The target is a PhoU domain-containing protein from Chloroflexota, possibly a single domain of it.

Target sequence: MSEIALLRQQIEFELVAMRRGLTGLASGRARHDFIHASMSRIGTCQDHLAHHLGDNTATMMVCQIYIDTMEQVLPQE

Starting antibody Fv, numbered sequentially along each chain: VH: QVQLVQSGAEVKKPGSSVKVSCKASGYGSFLHAIHWVRQAPGQGLEWMGWIIPFLGQTQYNEKFKGRVTITADKSTSTAYMELSSLRSEDTAVYYCARLGRYFSYWGQGTTVTVSS VL: DIQMTQSPSSLSASVGDRVTITCKASQNVNNRLAWYQQKPGKAPKSLISSATNLQSGVPSRFSGSGSGTDFTLTISSLQPEDFATYFCQQNNVYSVTFGQGTKVEIK

Predicted complex (target, then binder):
């Protein structure tokens, strides 16, 4: 698996975890800290992607993964 | 239940600007991209751009780049679309929408009339 | 940008008719294709998502088919409330484009 593919996979993992945390955790400091940490790890992956692809391509790639991940309806809703 | 509620109708003069608001309600409602789409009288739907409020990222239709600015306020779950240098051709109903792969939700629309 | 071309631009039909509307994309959009119904003075209403998924509350006489570049919306037995304009829509992170619309009128 290419480095780019691994970075994309890691971003997707962090976004899935963040979506679950935003819908599953009670509001408060723990939720805030969890979300902040996930966003920081996504930012690190995005920076690595930008080294390979340039800033614009990396940003749009993260946006596409975000949209795809966040568009799903939660089953228990 | 997801709802998108827009600000009221506006009458504007050519050369001025308009700023339309779109308040999202419902759990998780501001995690999704918010799109702006307009429809001139008797015409089809024209996409203007999107914002992902959580990331602070935007994308614009090139036709409107330079005249349209899309912003969001996460604390109030409100997105905004500002269109500048208005002309009579900008007379339309302006919608905010979530245009998801599996579902979509539309605001009620905001009529903007540009006339002398 | 991806162009979406609908056929026909308008049609006249009678209650009970089978109506077929097509949408052609200038590039492969996989299944990222939605169909909307719009009545005058109203926001568009989602009918079909992901090319084939019937939305909640939409009558089963509506169906969508196709993938890639060629898509079809079918109304199996037209009802009085189905006289409206229909739009296809694709989206990706770069742009959203709509077909020009198909007006379905009473014959």
């Amino acid at each position: 698996m290419s480095e780019i593919a691994l970075l994309r996979q890691q971003i997707e993992f962090e976004l899935v975890a963040m979506r679950r945390g935003l819908t599953g955790l009670a509001s408060g400091r723990a939720r805030h800290d969890f979300i902040h940490a996930s966003m920081s790890r996504i930012g690190t992956c995005q920076d690595h992607l930008a080294h390979h692809l340039g800033d614009n391509t990396a940003t749009m790639m993260v946006c596409q993964i975000y949209i795809d991940t966040m568009e799903q309806v939660l089953p228990q809703e | 239940q997801v709802q998108l509620v827009q600000s009221g109708a506006e009458v504007k003069k050519p050369g001025s600007s308009v700023k339309v608001s779109c308040k999202a309600s419902g759990y998780g409602s501001f995690l999704h991209a918010i799109h702006w789409v307009r429809q001139a009288p008797g015409q089809g739907l024209e996409w203007m751009g999107w914002i992902i409020p959580f990331l602070g990222q935007t994308q614009y239709n090139e036709k409107f780049k330079g005249r349209v600015t899309i912003t969001a306020d996460k604390s109030t779950s409100t997105a905004y679309m500002e269109l500048s240098s208005l002309r009579s051709e900008d007379t339309a109903v302006y919608y905010c929408a979530r245009l998801g792969r599996y579902f979509s939700y539309w605001g009620q629309g905001t009529t903007v009339t540009v006339s002398s | 940008d991806i162009q979406m071309t609908q056929s026909p631009s308008s049609l006249s039909a009678s209650v009970g008719d089978r109506v077929t509307i097509t949408c052609k994309a200038s590039q492969n959009v996989n299944n990222r294709l939605a169909w909307y119904q719009q009545k005058p003075g109203k926001a568009p209403k989602s009918l079909i998502s992901s090319a084939t998924n019937l939305q909640s509350g939409v009558p089963s006489r509506f169906s969508g088919s196709g993938s890639g570049t060629d898509f079809t919306l079918t109304i199996s037995s037209l009802q009085p409330e189905d006289f409206a304009t229909y739009f296809c829509q694709q989206n990706n992170v770069y742009s959203v484009t709509f077909g020009q619309g198909t007006k379905v009128e009473i014959k």

All structures and binding outcomes here are computed, and none comes from an experiment.

What follows from mutating VH phenylalanine 103 to tyrosine, in CDR-H3?

Prediction: The calculation disfavors it. VH Phe103 has no steady target contact, and tyrosine only grazes the target's Val73. Elsewhere, VH Phe54 loses Leu22, and VL Val93 loses Met60 and Cys63. (Residues without a VH or VL label are the target's.)

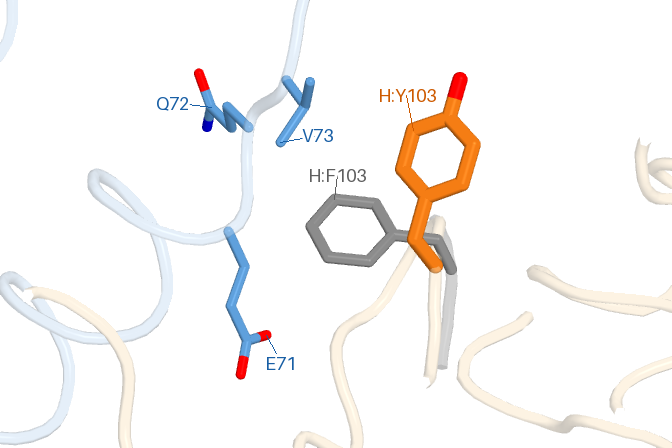
VH phenylalanine 103 to tyrosine near Glu71, Gln72 and Val73, with the old side chain gray, the new one orange and target residues blue. Throughout, dashed lines are the polar contacts of just the one model drawn; a bond that most other predictions lack is treated as absent in the text.

And VH phenylalanine 103 to histidine?

Prediction: This mutation is favored, and the design becomes the template for subsequent rounds. Histidine makes no steady contact either, while VL Val93 trades Met60, Cys63 and a hydrogen bond to Gln64 for Ile67. The contacts do not explain the gain.

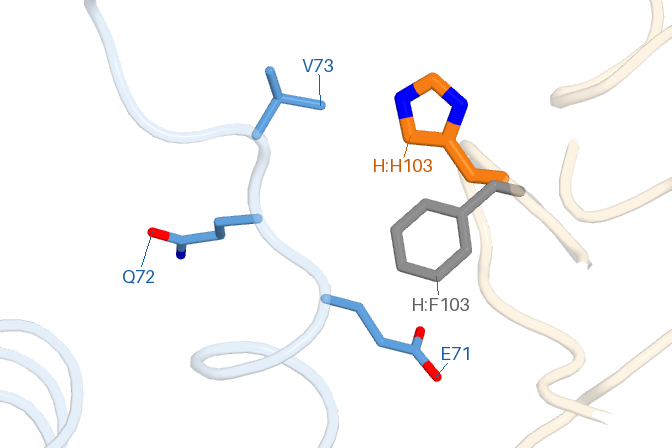
VH phenylalanine 103 to histidine, near Glu71, Gln72 and Val73.

How does VH tyrosine 27 to isoleucine fare in CDR-H1?

Prediction: It comes out harmless but no better, so the template stays. Tyrosine hydrogen-bonds to the Leu22 backbone and rests on Thr23, whereas isoleucine holds no steady contact. Those interactions appear dispensable.

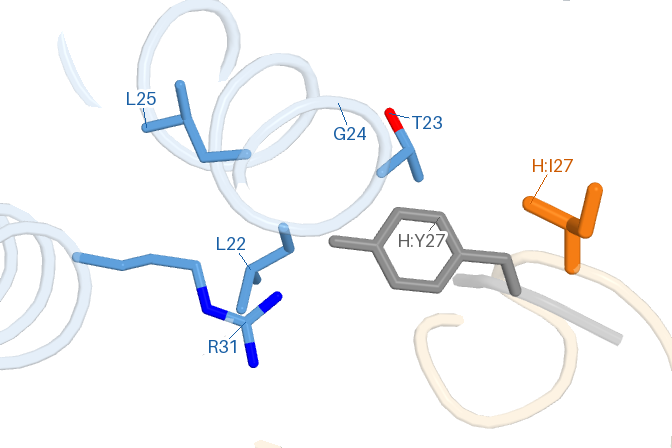
VH tyrosine 27 to isoleucine, near Leu22, Thr23 and Arg31.

What if VH leucine 31 to alanine is combined with VH leucine 55 to serine?

Prediction: The pair is strongly disfavored, and no reliable pose emerges. In the template, VH Leu31 lies against Leu22 and Met70 and hydrogen-bonds through its backbone to Tyr66. VH Leu55, in CDR-H2, covers Met39, Cys63 and Tyr66. Shrinking both probably strips away too much hydrophobic packing, though their shares cannot be separated.

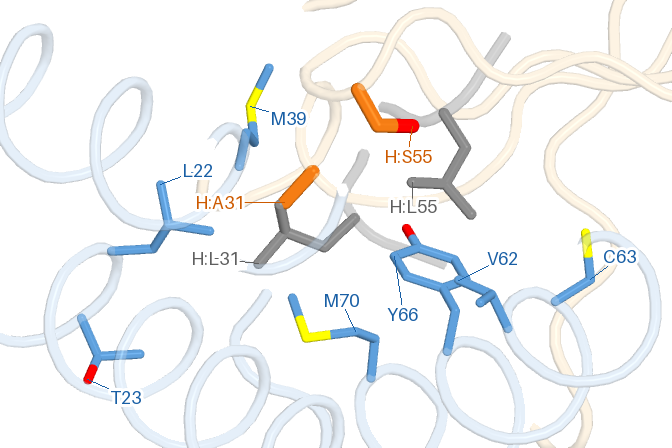
VH leucine 31 to alanine and leucine 55 to serine, near Leu22, Met39, Tyr66 and Met70.

What does VL tyrosine 94 to asparagine do in CDR-L3?

Prediction: The calculation favors it, and it joins the template. Tyrosine packs against Met60, which asparagine only brushes. Neighboring VL Val93 regains Met60 and Cys63 and releases Ile67. The smaller side chain may let the loop settle more comfortably against this helix.

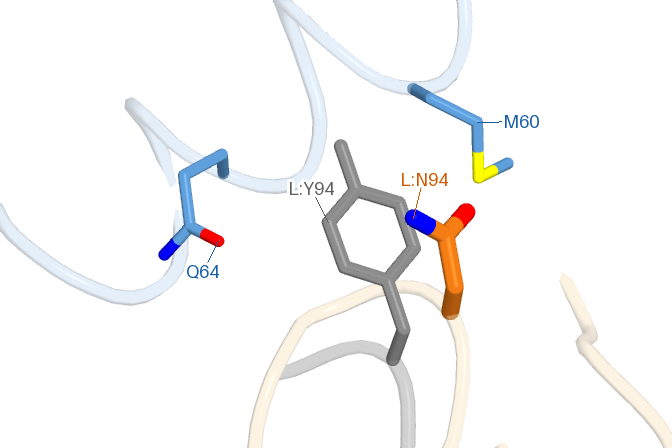
VL tyrosine 94 to asparagine, near Met60 and Gln64.

What is the effect of VH histidine 32 to tryptophan, in CDR-H1?

Prediction: It is expected to be harmful, and the template is unchanged. Both rings touch Met70, but the pose moves. VH Tyr27 and VH Phe30 find new partners, while VH Ile52 loses Ile67 and VH Phe54 loses Leu22. The larger ring seems to displace existing packing.

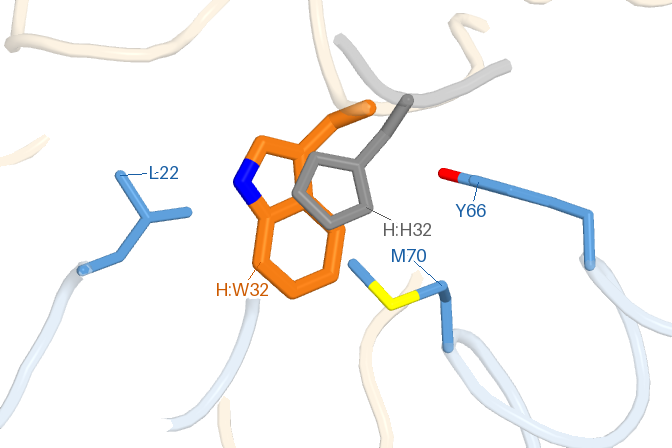
VH histidine 32 to tryptophan near Leu22, Tyr66 and Met70, with the old binder overlaid on the new pose.

How does the calculation treat VH phenylalanine 54 to aspartate, in CDR-H2?

Prediction: It is heavily disfavored and is dropped. Phenylalanine spans Met18, Leu22, Ile35, Met39 and Tyr66, and aspartate retains only Met39. VH Arg101 also loses its backbone hydrogen bond to Glu71. A short, charged group is probably a poor match for this broad nonpolar patch.

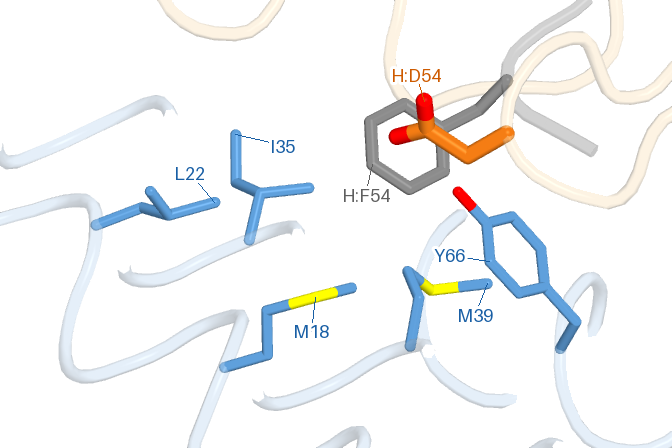
VH phenylalanine 54 to aspartate, among Met18, Leu22, Ile35, Met39 and Tyr66.

What comes of VH glutamine 57 to isoleucine together with VL asparagine 94 to tyrosine?

Prediction: The combination is computed to be very harmful, leaving no dependable pose. VH Gln57, in CDR-H2, lies along Thr59, Met60 and Cys63 in the template, and VL Asn94 grazes Met60. Earlier designs dock with VL Tyr94, which casts suspicion on the branched isoleucine, but this round does not isolate it.

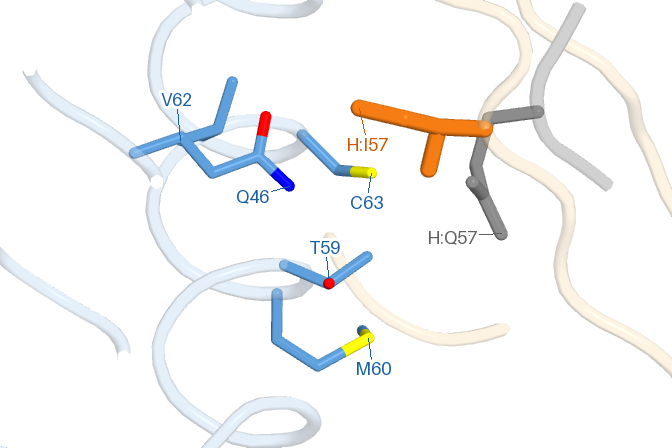
VH glutamine 57 to isoleucine, near Thr59, Met60 and Cys63.

What happens with VH leucine 55 to glutamate?

Prediction: The calculation strongly disfavors it. Leucine rests on Tyr66, while glutamate meets Met39 in a shifted pose. Despite a new hydrogen bond from VH His32 to Glu71, VH Ile52 loses Cys63 and Ile67, and VH Phe54 loses Met18. Charge here likely unsettles the loop's hydrophobic contacts.

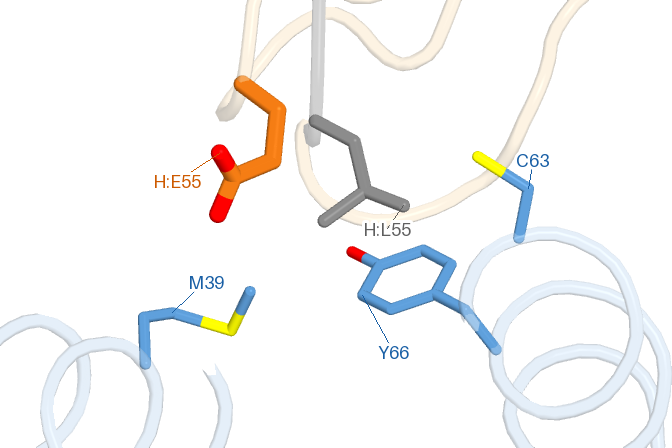
VH leucine 55 to glutamate, near Met39, Cys63 and Tyr66.

And VH leucine 55 to proline?

Prediction: This too is predicted to do great harm, so leucine stays. Proline gives up Tyr66 and scarcely reaches Met39. VH Phe54 loses Met18 and Leu22, and VH Leu31 loses Met70, although VH Arg98 gains a salt bridge to Glu71. Since proline is uncharged, the position seems to need leucine's reach and shape as well as its nonpolar character.

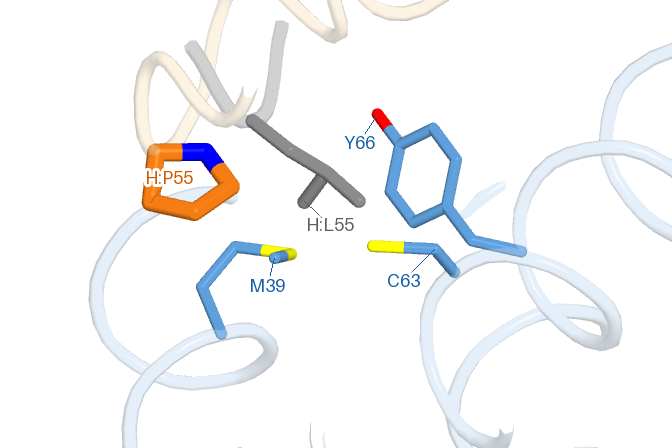
VH leucine 55 to proline, near Met39, Cys63 and Tyr66.

How do VH leucine 99 to phenylalanine and VH glycine 100 to lysine fare together in CDR-H3?

Prediction: They are disfavored and left out. Both positions merely skim Glu71 before and after, with no salt bridge from the lysine. The pose changes, adding contacts with Arg31, Ile67 and Val73 but parting VH His32 from Met70 and VH Phe54 from Leu22. Added bulk at either position could be responsible.

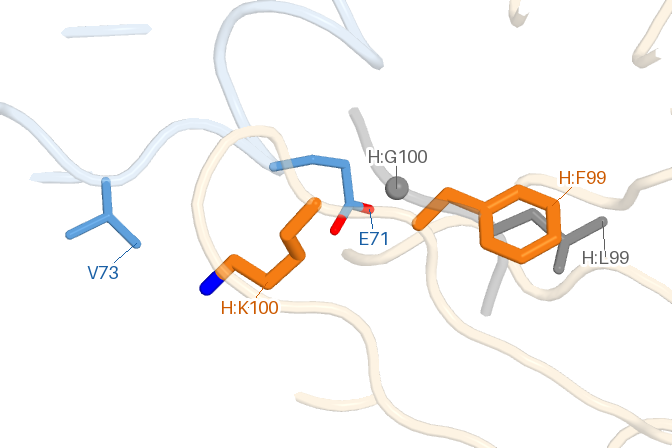
VH leucine 99 to phenylalanine and glycine 100 to lysine, near Glu71 and Val73.

What about VH glutamine 59 to phenylalanine, in CDR-H2?

Prediction: The mutation is modelled as harmful and is not kept. The ring packs against Met60, which glutamine hardly touches, but the backbone hydrogen bond from VH Arg101 to Glu71 disappears. As with VL Tyr94, an aromatic ring on Met60 apparently brings no net benefit.

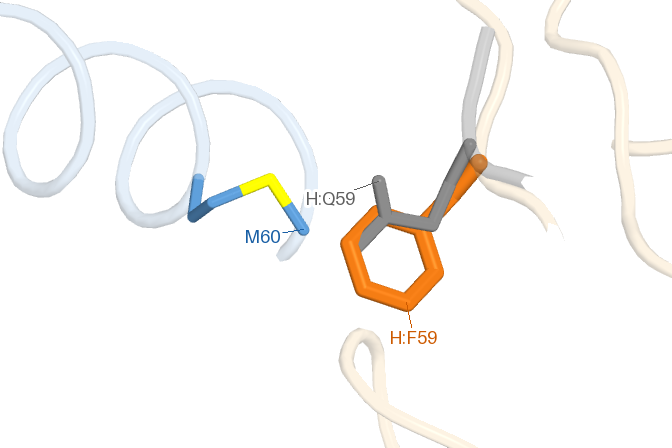
VH glutamine 59 to phenylalanine, beside Met60.

What does VH glycine 100 to tyrosine bring?

Prediction: It is sharply disfavored, and glycine remains. Glycine lightly touches Glu71, and tyrosine adds only a glancing contact with Gln72. The pose shifts and VH Leu31 loses Met70. Taken with the lysine round, this suggests that the loop needs glycine's small size or backbone freedom.

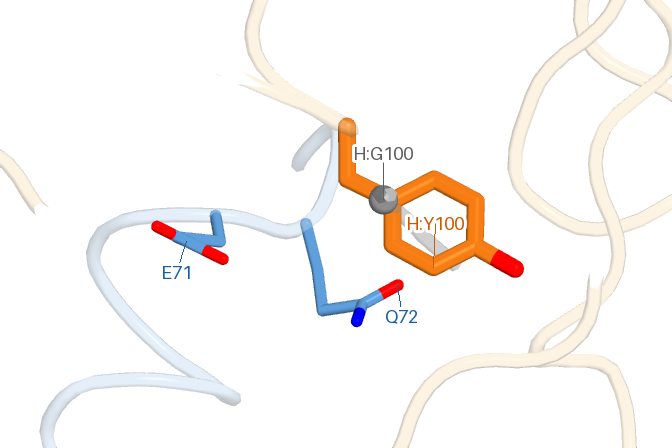
VH glycine 100 to tyrosine, near Glu71 and Gln72.

What results from VH tyrosine 27 to leucine with VH tyrosine 102 to lysine?

Prediction: The pair is favored and enters the template. In a new pose, VH Leu27 packs against Arg31, replacing tyrosine's packing and hydrogen bond at Thr23. In CDR-H3, VH Tyr102 grazes Glu71, while the lysine has no steady partner. VH Phe54 releases Met18, Leu22 and Tyr66, but VH Leu31 picks up Met18, VH Trp50 reaches Ile67, and VH His35 hydrogen-bonds to Glu71. The gain may lie in this rearrangement, and neither mutation can be credited alone.

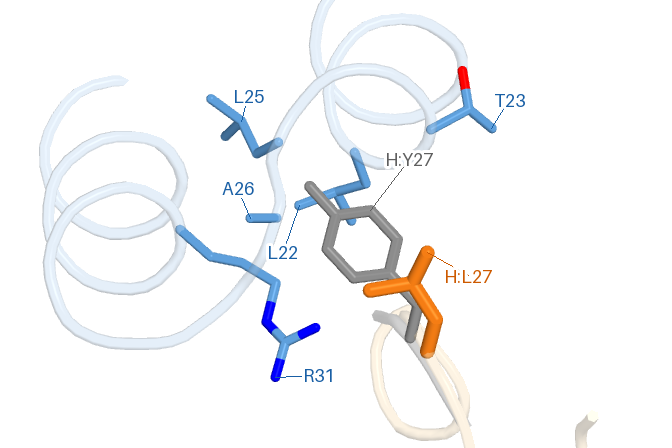
VH tyrosine 27 to leucine near Leu22, Thr23 and Arg31, with the old binder overlaid on the new pose.

How does the template respond to VH leucine 27 to tyrosine plus VH histidine 32 to tryptophan?

Prediction: The calculation disfavors the pair, and the template stands. VH Tyr27 keeps Arg31, adds Leu22 and hydrogen-bonds to the target's His32. VH Trp32 adds Arg19 and Leu22 to Met70. However, VH Leu31 loses Met70, and both VH Trp50 and VH Ile52 lose Ile67. The losses resemble those seen with tryptophan alone, hinting that a bulkier CDR-H1 draws CDR-H2 off Ile67.

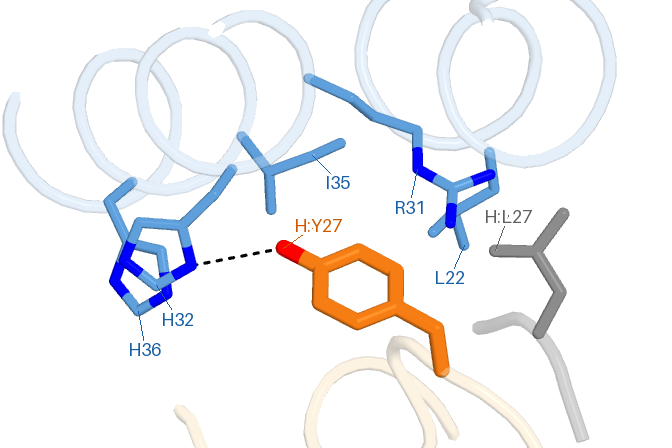
VH leucine 27 to tyrosine near Leu22, Arg31 and the target's His32, with the old binder overlaid on the new pose.

The best design overall carries VH Leu27, VH Lys102, VH His103 and VL Asn94. The calculation favors it greatly over the start and models its interface with confidence.

Final sequence: VH: QVQLVQSGAEVKKPGSSVKVSCKASGLGSFLHAIHWVRQAPGQGLEWMGWIIPFLGQTQYNEKFKGRVTITADKSTSTAYMELSSLRSEDTAVYYCARLGRKHSYWGQGTTVTVSS VL: DIQMTQSPSSLSASVGDRVTITCKASQNVNNRLAWYQQKPGKAPKSLISSATNLQSGVPSRFSGSGSGTDFTLTISSLQPEDFATYFCQQNNVNSVTFGQGTKVEIK

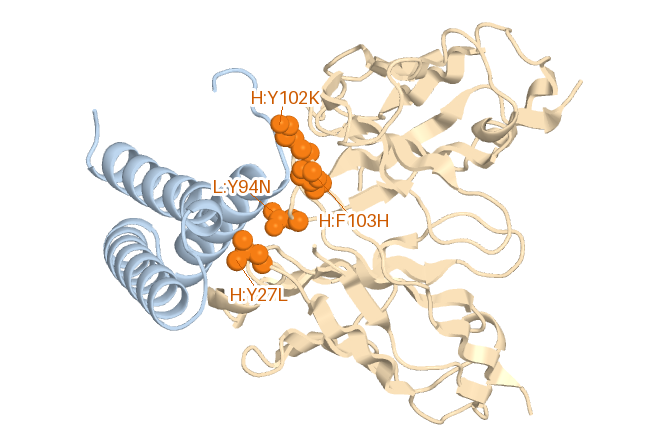
The final complex, with the target pale blue, the binder pale orange and side chains that differ from the start as orange spheres.

For this target, the predictions favor nonpolar side chains against the helices. VH Leu31 covers Met18, Leu22 and Met70, VH Phe54 covers Ile35 and Met39, and VH Leu55 meets Met39, Val62 and Tyr66. VH Trp50 and VH Ile52 share Cys63 and Ile67, with VL Val93 also on Ile67. Beside these, VH Gln57 lies on Thr59 and Cys63, and VH Leu27 on Arg31.

Toward the target's C-terminus, the modelled partners are mostly polar. VL Arg32 forms a salt bridge with Asp68, VH His35 and VL Asn91 hydrogen-bond to Glu71, and VH Arg101, VL Asn31 and VL Ser50 bond to Gln72 or the Val73 backbone.

The predictions also favor histidine at VH 32 and VH 103, glycine at VH 100 and asparagine at VL 94. They argue against acidic residues at VH 54 or VH 55, proline at VH 55, shrinking VH 31 and VH 55 together, and aromatic rings on Met60. New peripheral contacts tend not to pay when they cost packing on the hydrophobic center.